The target is an HTH arsR-type domain-containing protein from bacteria.

Target sequence: MDALAIFKALSNPTRLQIMEWLKYPSRFFDENSYTQQGLGFGVGICVGDIQRRSGLAQSVISAYLQAMKEAGLLESERIGKGTYYRRNEAVIDEFRKFISDDL

Starting nanobody binder, numbered sequentially along the chain: QVQLQESGGGLVQAGGSLRLSCAASGTKVRKNEVGWYRQAPGKEREFVAAIFVLGSTDYADSVKGRFTISRDNAKNTVYLQMNSLKPEDTAVYYCAVDEGGRFDPDEYNYWGQGTQVTVSS

The predicted pose of the binder on its target:
Amino acid sequence: MDALAIFKALSNPTRLQIMEWLKYPSRFFDENSYTQQGLGFGVGICVGDIQRRSGLAQSVISAYLQAMKEAGLLESERIGKGTYYRRNEAVIDEFRKFISDDL
Amino acid sequence: QVQLQESGGGLVQAGGSLRLSCAASGTKVRKNEVGWYRQAPGKEREFVAAIFVLGSTDYADSVKGRFTISRDNAKNTVYLQMNSLKPEDTAVYYCAVDEGGRFDPDEYNYWGQGTQVTVSS
């Protein structure tokens, strides 16, 4: 767990909101298209859905998601033509303990 | 003790607007999920809108594009701006707070007494 990388990745309003959206995917995304492909939200949320909710350009959202993945906050999986992002709960739990115990 | 006080309800013609307020005491709206629910006579209480800790919002499909939830952390108050009102929006509107996740994940743990909204055609 790289705490400075995590702080840098979260120092942006949209990247913070992405963490909140991915914490509660059924509140912020429509599962119907996922179930039609034989998927659930467990695989993560595709880049296109994250981009549409953000209202930002796809290149901006792709860069944000890659930075958050490189910090360890997110995991990604390529399924067919889409890339799906989900929270890395193990790293987030380590970060929570770091804040609680070491700061 | 946590208390929620709704205000801003009333009688309005279809197509009109109202702004509901939920003033909180004993808890901070910036630290909790805060939602609006409504209940029409003879119907179950239904979700309307919520605002989350980091500012994300969620809306029932029936109100998307017409209703906007917001909060003012300095006044410890959550608002529901209701535009393009329809007779189907007639209900008692309740503010609710989910404090700390100590309760059933499908239920908020504190509720206001409600404010009546009546939309005439």
């Amino acid at each position: 767990m790289d705490a400075l990388a995590i702080f840098k990745a979260l120092s942006n309003p949209t990247r913070l909101q992405i963490m909140e959206w991915l914490k509660y995917p059924s509140r912020f995304f429509d599962e119907n298209s996922y179930t039609q492909q034989g998927l659930g939200f467990g695989v993560g949320i595709c880049v296109g859905d994250i981009q549409r909710r953000s209202g930002l350009a796809q290149s901006v959202i792709s860069a944000y998601l890659q930075a958050m993945k490189e910090a360890g906050l997110l995991e990604s999986e390529r399924i067919g033509k889409g890339t799906y992002y989900r929270r890395n709960e193990a790293v987030i739990d380590e970060f929570r303990k770091f804040i609680s115990d070491d700061l | 003790q946590v208390q929620l006080q709704e205000s801003g309800g009333g009688l309005v013609q279809a197509g009109g607007s109202l702004r509901l307020s939920c003033a909180a005491s004993g808890t901070k709206v910036r630290k909790n999920e805060v939602g609006w629910y409504r209940q029409a006579p003879g119907k179950e209480r239904e979700f309307v809108a919520a605002i989350f800790v980091l500012g994300s919002t969620d809306y029932a499909d029936s109100v998307k594009g017409r209703f906007t939830i917001s909060r003012d952390n300095a006044k410890n108050t959550v608002y529901l701006q209701m535009n393009s009102l329809k007779p189907e929006d007639t209900a008692v509107y309740y503010c609710a707070v989910d404090e700390g996740g100590r309760f059933d994940p499908d239920e908020y743990n504190y509720w206001g007494q409600g404010t009546q909204v009546t939309v005439s055609s």

All structures and outcomes here are computed rather than measured, with the effect of each change inferred from a prediction of the interface.

The first variant is L54V+S56Y+T57G, all in the binder's CDR2 loop. L54 rests against target L16 and E20, S56 hydrogen-bonds to target E20 and W21 and touches F28, and T57 makes a backbone hydrogen bond with target R53. The modeled complex suggests much looser binding than for the reference, meaning the best design so far, here the starting nanobody. No reliable placement emerges. Tyrosine may be too large for the space serine occupies, although the other changes could also contribute.

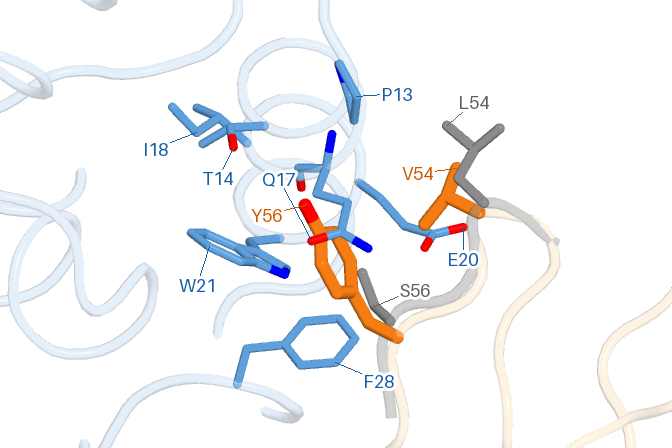
S56Y and L54V laid onto the reference pose near target Q17, E20, W21 and F28, with old side chains gray, new ones orange and target residues blue. In every panel, a dashed line is a polar contact in that particular model; a bond that most other predictions lack is treated as absent in the text.

F52P+L54E+G55V alters the same loop. F52 lies against target E20, Y24, R27 and F28, L54 meets target L16 and E20, and G55 grazes target Q17 and E20. Per the model, binding drops sharply, and the binder's position becomes uncertain. Proline removes a broad aromatic surface, while glutamate brings a negative charge toward target E20. Either could be costly.

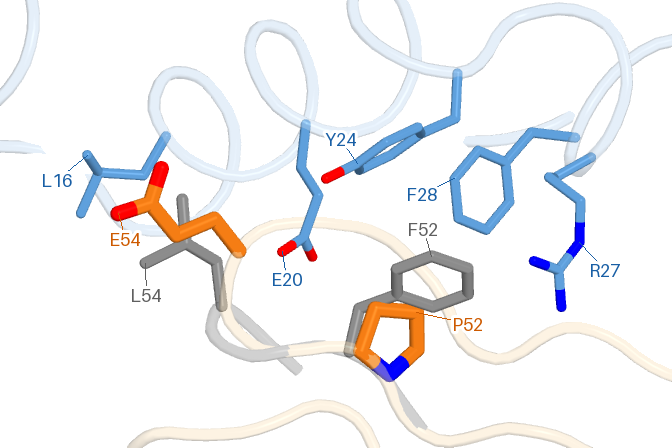
L54E and F52P laid onto the reference pose beside target L16, E20, Y24, R27 and F28.

L54Y+G55D+S56T replaces three consecutive binder residues that all touch target E20, with L54 and S56 hydrogen-bonding to it. This variant is predicted to bind far less tightly than the reference and has no dependable pose. Added bulk, or an aspartate beside the target's glutamate, may disturb the way this turn fits around E20.

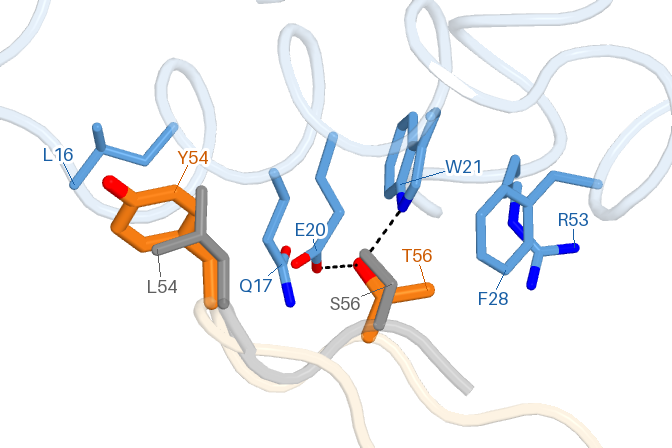
S56T and L54Y with target L16, Q17, E20, W21, F28 and R53.

In L54I+T57L, the outgoing leucine touches target L16 and E20, and the outgoing threonine has a backbone hydrogen bond with target R53. The predicted effect is to boost binding, so this variant becomes the reference. I54 keeps leucine's contacts, including a backbone hydrogen bond with target E20, and also reaches Q17. L57 retains the bond to target R53, which evidently does not need threonine's hydroxyl. The extra packing may help, but neither change is tested alone.

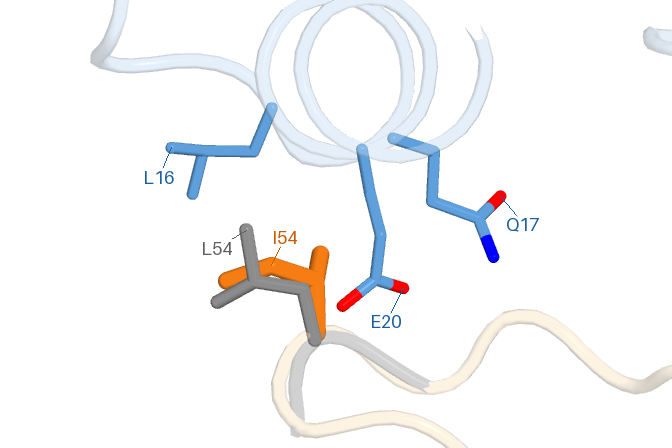
L54I beside target L16, Q17 and E20.

Next comes E33Q+A50V+L57A. E33, in CDR1, pairs with target R27 in the starting design but has no persistent contact in the current reference. A50 brushes that arginine, and L57 bonds with target R53. The model suggests that binding loosens greatly, leaving no trustworthy arrangement. Losing a negative charge near target R27 or crowding it with valine might matter, though the existing contacts explain little.

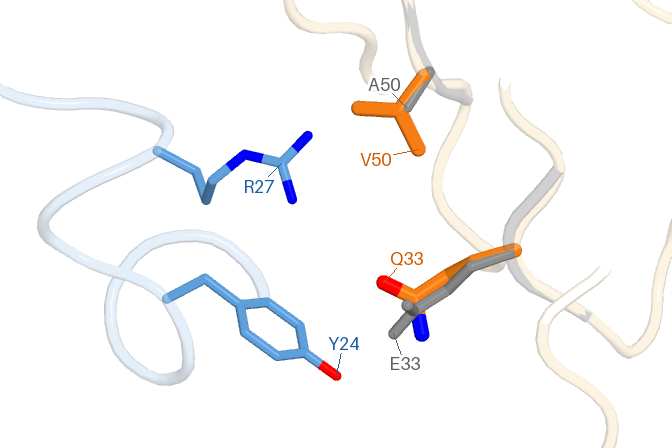
E33Q and A50V laid onto the reference pose near target Y24 and R27.

E33D+F52W+V53D shortens the currently unpaired E33, enlarges the F52 ring that lies on target E20, Y24, R27 and F28, and replaces V53, which has a backbone hydrogen bond with target E20. Computed binding falls steeply, with no settled pose. Tryptophan may not fit the phenylalanine's site, and D53 could repel target E20.

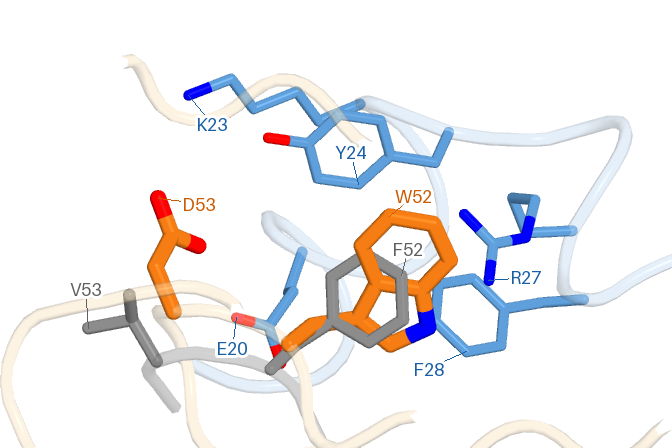
F52W and V53D laid onto the reference pose near target E20, K23, Y24, R27 and F28.

S56A+F103G+P105R spans two loops. S56 hydrogen-bonds to target E20 and W21, while F103 and P105, in CDR3, have no lasting contact with the target. This variant is predicted to bind more tightly and becomes the reference. A56 gives up the hydroxyl's bonds but still fits against target E20 and F28, with backbone hydrogen bonds to Q17 and E20. G103 gains a backbone hydrogen bond with target R27, and R105 lies against that arginine despite their like charges. Glycine's flexibility may let CDR3 approach, and arginines can stack through their flat ends, but the gain belongs to the three changes together.

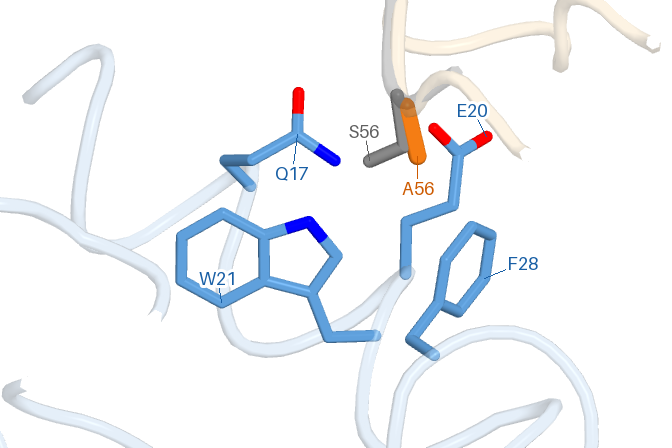
S56A among target Q17, E20, W21 and F28.

In I54Y+D58Y+R102M, I54 touches target L16, Q17 and E20, D58 in CDR2 forms a salt bridge with target R27, and R102 only skims target Y24. The expected effect is a large reduction in binding, and the model cannot place the binder with confidence. Tyrosine at 58 cannot supply the charge pairing, and tyrosine at 54 may be too bulky.

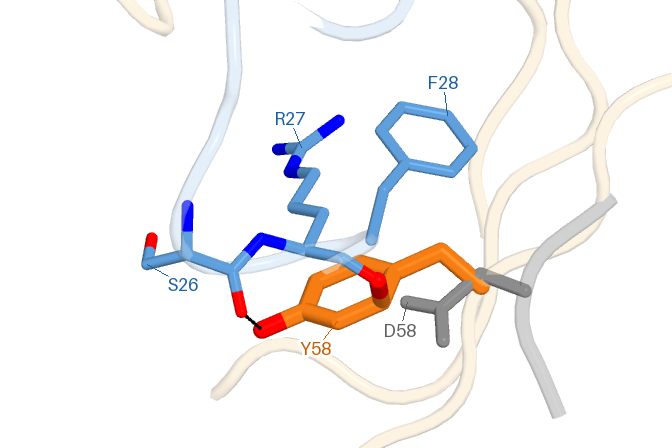
D58Y near target S26, R27 and F28.

G103Q+R105N changes both CDR3 residues that engage target R27, one through a backbone hydrogen bond and the other by packing. The prediction is of much looser binding, without a reliable pose. A side chain at 103 may hinder the backbone's approach, and asparagine is probably too short to replace arginine's contact.

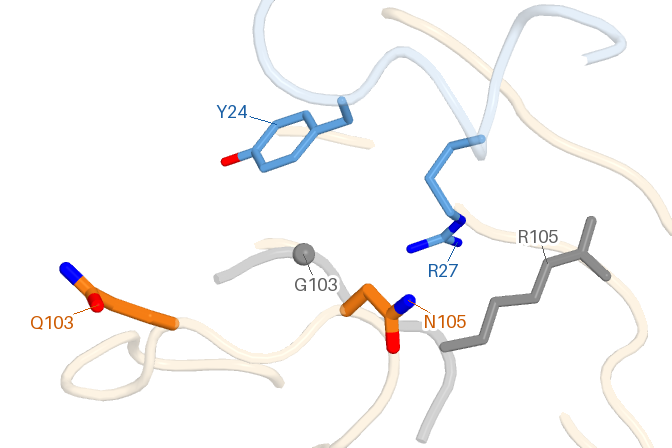
G103Q and R105N laid onto the reference pose near target Y24 and R27.

I54L+D58Y+D104F restores leucine where I54 meets target L16, Q17 and E20. It also replaces two aspartates near target R27, the salt-bridging D58 and the lightly touching D104. Per the model, binding moves far downward and the placement is unresolved. Leucine is accommodated in the starting design, so suspicion falls on exchanging two negative charges for large rings beside an arginine.

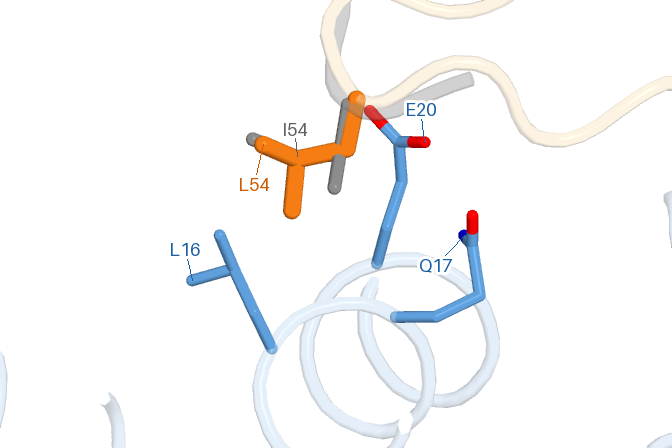
I54L laid onto the reference pose beside target L16, Q17 and E20.

F52L+I54R changes two hydrophobic CDR2 residues. F52 spans target E20, Y24, R27 and F28, and I54 covers target L16, Q17 and E20. The variant is predicted to bind far less tightly, with no convincing pose. Arginine might seem a natural partner for target E20, but position 54 bonds to that residue through the backbone and may need a compact nonpolar side chain. Leucine at 52 probably also covers less surface than the ring.

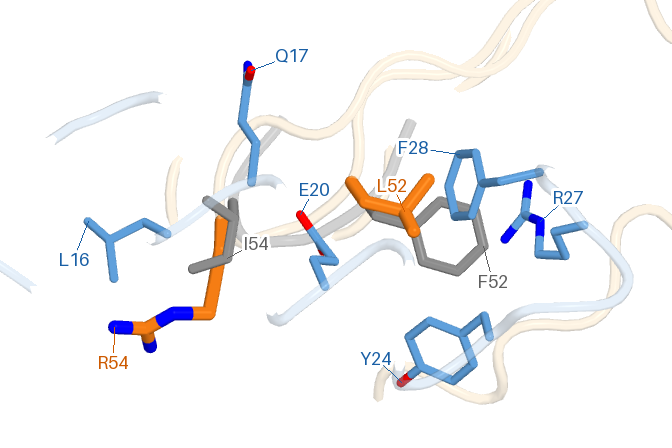
I54R and F52L with target L16, Q17, E20, Y24, R27 and F28.

In E33D+D58P+R102K, both E33 and D58 form salt bridges with target R27 in the present reference, and R102 grazes target Y24. The computed result is a large loss of binding and an uncertain arrangement. Aspartate at 33 may fall short of the arginine, while proline at 58 removes a charge and constrains the backbone, so both bridges could be lost.

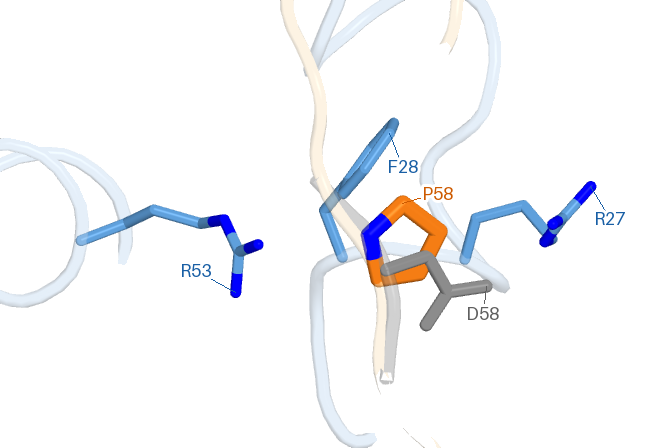
D58P laid onto the reference pose near target R27, F28 and R53.

K28S+I54L+R105K involves the binder's K28, which has no regular target contact, I54 on target L16, Q17 and E20, and R105 against target R27. The modeled complex suggests essentially unchanged binding, and the reference stays. S28 makes no steady contact either, L54 gives up packing on target Q17, and K105 lies on target R27 as arginine does. Similar side chains seem acceptable at 54 and 105, so the extra Q17 packing appears dispensable.

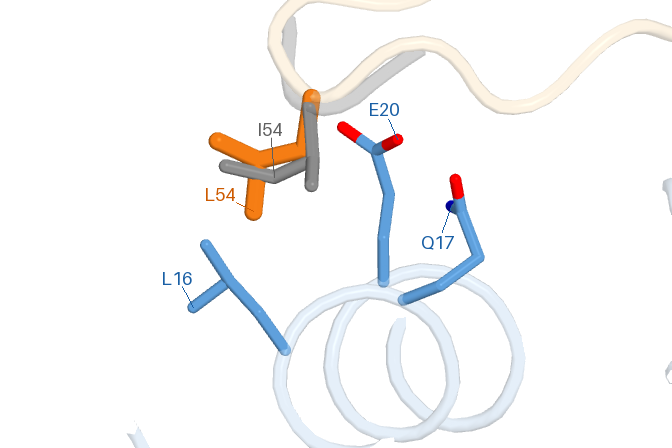
I54L alongside target L16, Q17 and E20.

I54F+D58A+R105N replaces the isoleucine on target L16, Q17 and E20, along with the salt-bridging D58 and the R105 that flank target R27. Predicted binding drops sharply. F54 still touches target L16 and E20, with backbone hydrogen bonds to Q17 and E20. A58 touches target R27 and F28 without a salt bridge, and N105 loses contact. The binder's framework residues Y37 and F47 now meet target R27, while F52 leaves it, and the backbone bonds from binder G55 to target E20 and binder L57 to target R53 disappear. Removing D58's charge may let the arginine shift, and the new contacts apparently do not compensate.

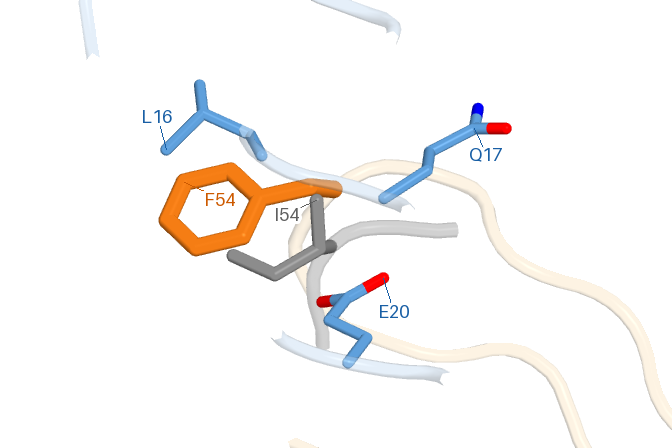
I54F beside target L16, Q17 and E20.

R102M+G103L is confined to CDR3, where R102 brushes target Y24 and G103 has its backbone hydrogen bond with target R27. This variant is expected to bind far less tightly, and no dependable pose is found. As with glutamine, a side chain at 103 may obstruct the loop's approach, although the change at 102 cannot be excluded.

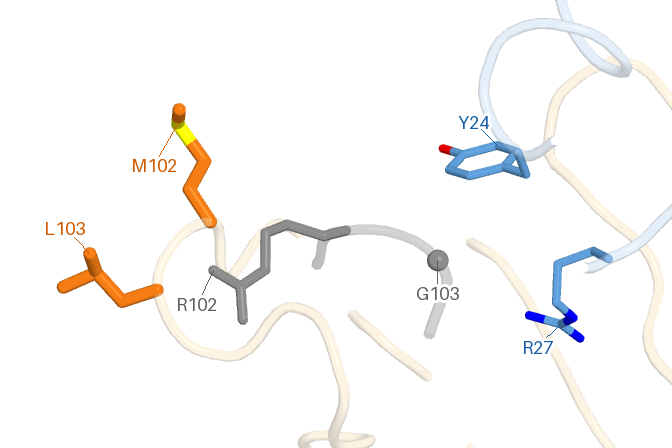
R102M and G103L laid onto the reference pose near target Y24 and R27.

V34M+I54F+R105P changes V34, a CDR1 residue with no steady target contact, I54 on target L16, Q17 and E20, and R105 on target R27. The predicted effect is to reduce binding. Neither M34 nor P105 holds a contact, F54 sits much as before, and the bond between binder G55 and target E20 is again lost. That loss accompanies both F54 variants, suggesting that the ring displaces the turn. The decline is milder than with I54F+D58A+R105N, consistent with a benefit from keeping D58.

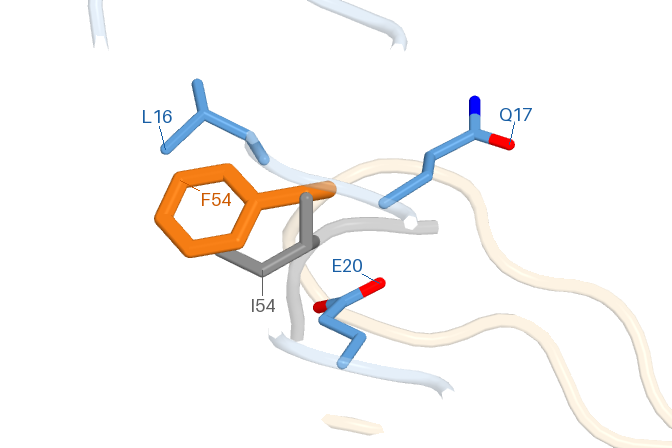
I54F with target L16, Q17 and E20.

E33A+F52Y+D104K alters E33, which salt-bridges to target R27, F52, which lies across target E20, Y24, R27 and F28, and D104, which just reaches target R27. The model points to much looser binding and gives no reliable placement. Two acids near the arginine are gone and one is replaced by a positive charge, a plausible penalty whether or not tyrosine's hydroxyl fits.

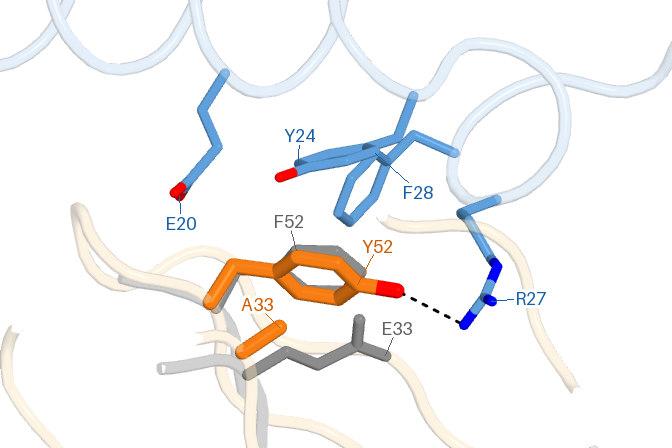
F52Y and E33A near target E20, Y24, R27 and F28.

In V53P+G101H+D106N, V53 has a backbone hydrogen bond with target E20, whereas G101 and D106 in CDR3 have no persistent contacts. Per the model, binding moves upward, and this variant becomes the reference. P53, lacking an amide hydrogen, loses the bond and only grazes target E20. H101 gains a backbone hydrogen bond with target Y24, and N106 makes no steady contact. The new bond or a stiffer CDR2 turn may outweigh the loss, but the contributions cannot be separated.

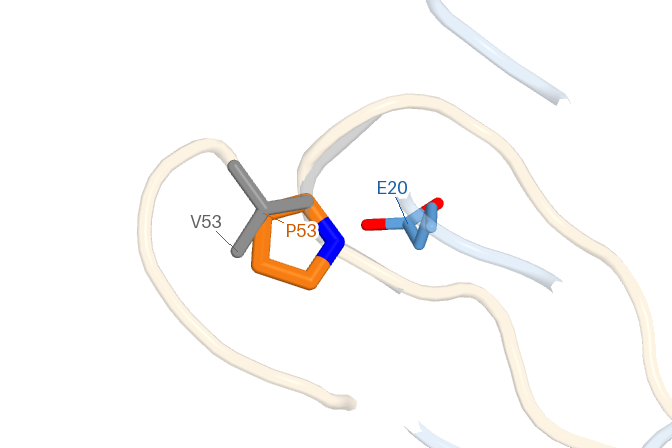
V53P beside target E20.

I54L+G100R+E107L changes the isoleucine on target L16, Q17 and E20, plus two CDR3 residues with no regular target contact. The variant is predicted to bind about as tightly as the reference, which is retained. L54 keeps its packing and backbone bond with target E20 but not the L16 and Q17 contacts, while R100 and L107 remain unengaged. The hold on E20 seems to be what matters most at this position.

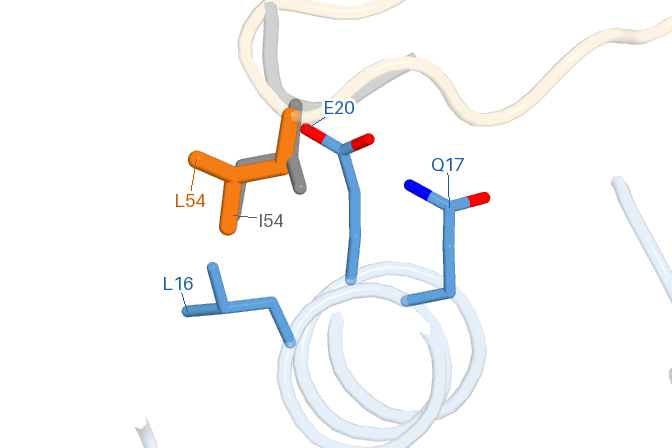
I54L near target L16, Q17 and E20.

The best design overall carries V53P+L54I+S56A+T57L+G101H+F103G+P105R+D106N. It is predicted to bind far better than the starting nanobody, though confidence in its modeled interface is only moderate.

Final sequence: QVQLQESGGGLVQAGGSLRLSCAASGTKVRKNEVGWYRQAPGKEREFVAAIFPIGALDYADSVKGRFTISRDNAKNTVYLQMNSLKPEDTAVYYCAVDEGHRGDRNEYNYWGQGTQVTVSS

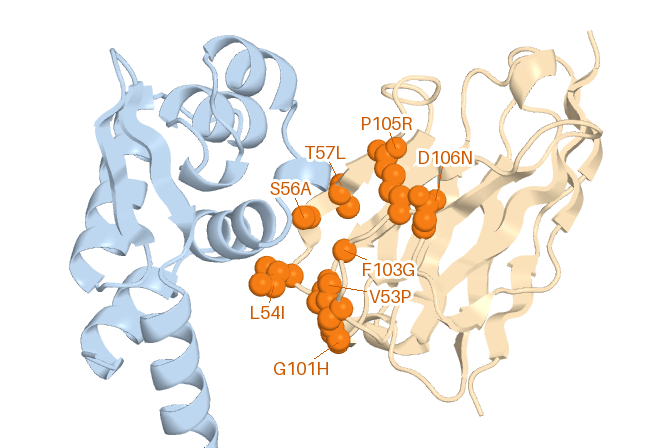
The whole final complex, with the target pale blue, the binder pale orange and side chains that differ from the start as orange spheres.

The predictions favor a binder organized around target E20 and R27. At E20, they favor a compact CDR2 turn that hydrogen-bonds through the backbone at binder positions 54 to 56, with isoleucine or leucine at 54, glycine at 55 and a small residue such as alanine at 56. Phenylalanine at 52 spans target E20, Y24, R27 and F28, and leucine at 57 keeps a backbone bond with target R53.

At target R27, they favor the binder's acidic E33 and D58, glycine at 103 for a close backbone approach, and arginine or lysine at 105 for packing. The binder's H101 adds a backbone bond with target Y24.

The predictions disfavor aromatic or charged residues at 54, added bulk at 55, 56 or 103, replacement of F52, and removal or shortening of the acids around target R27. Because every variant combines several changes, these preferences are inferences from recurring patterns rather than tests of single residues.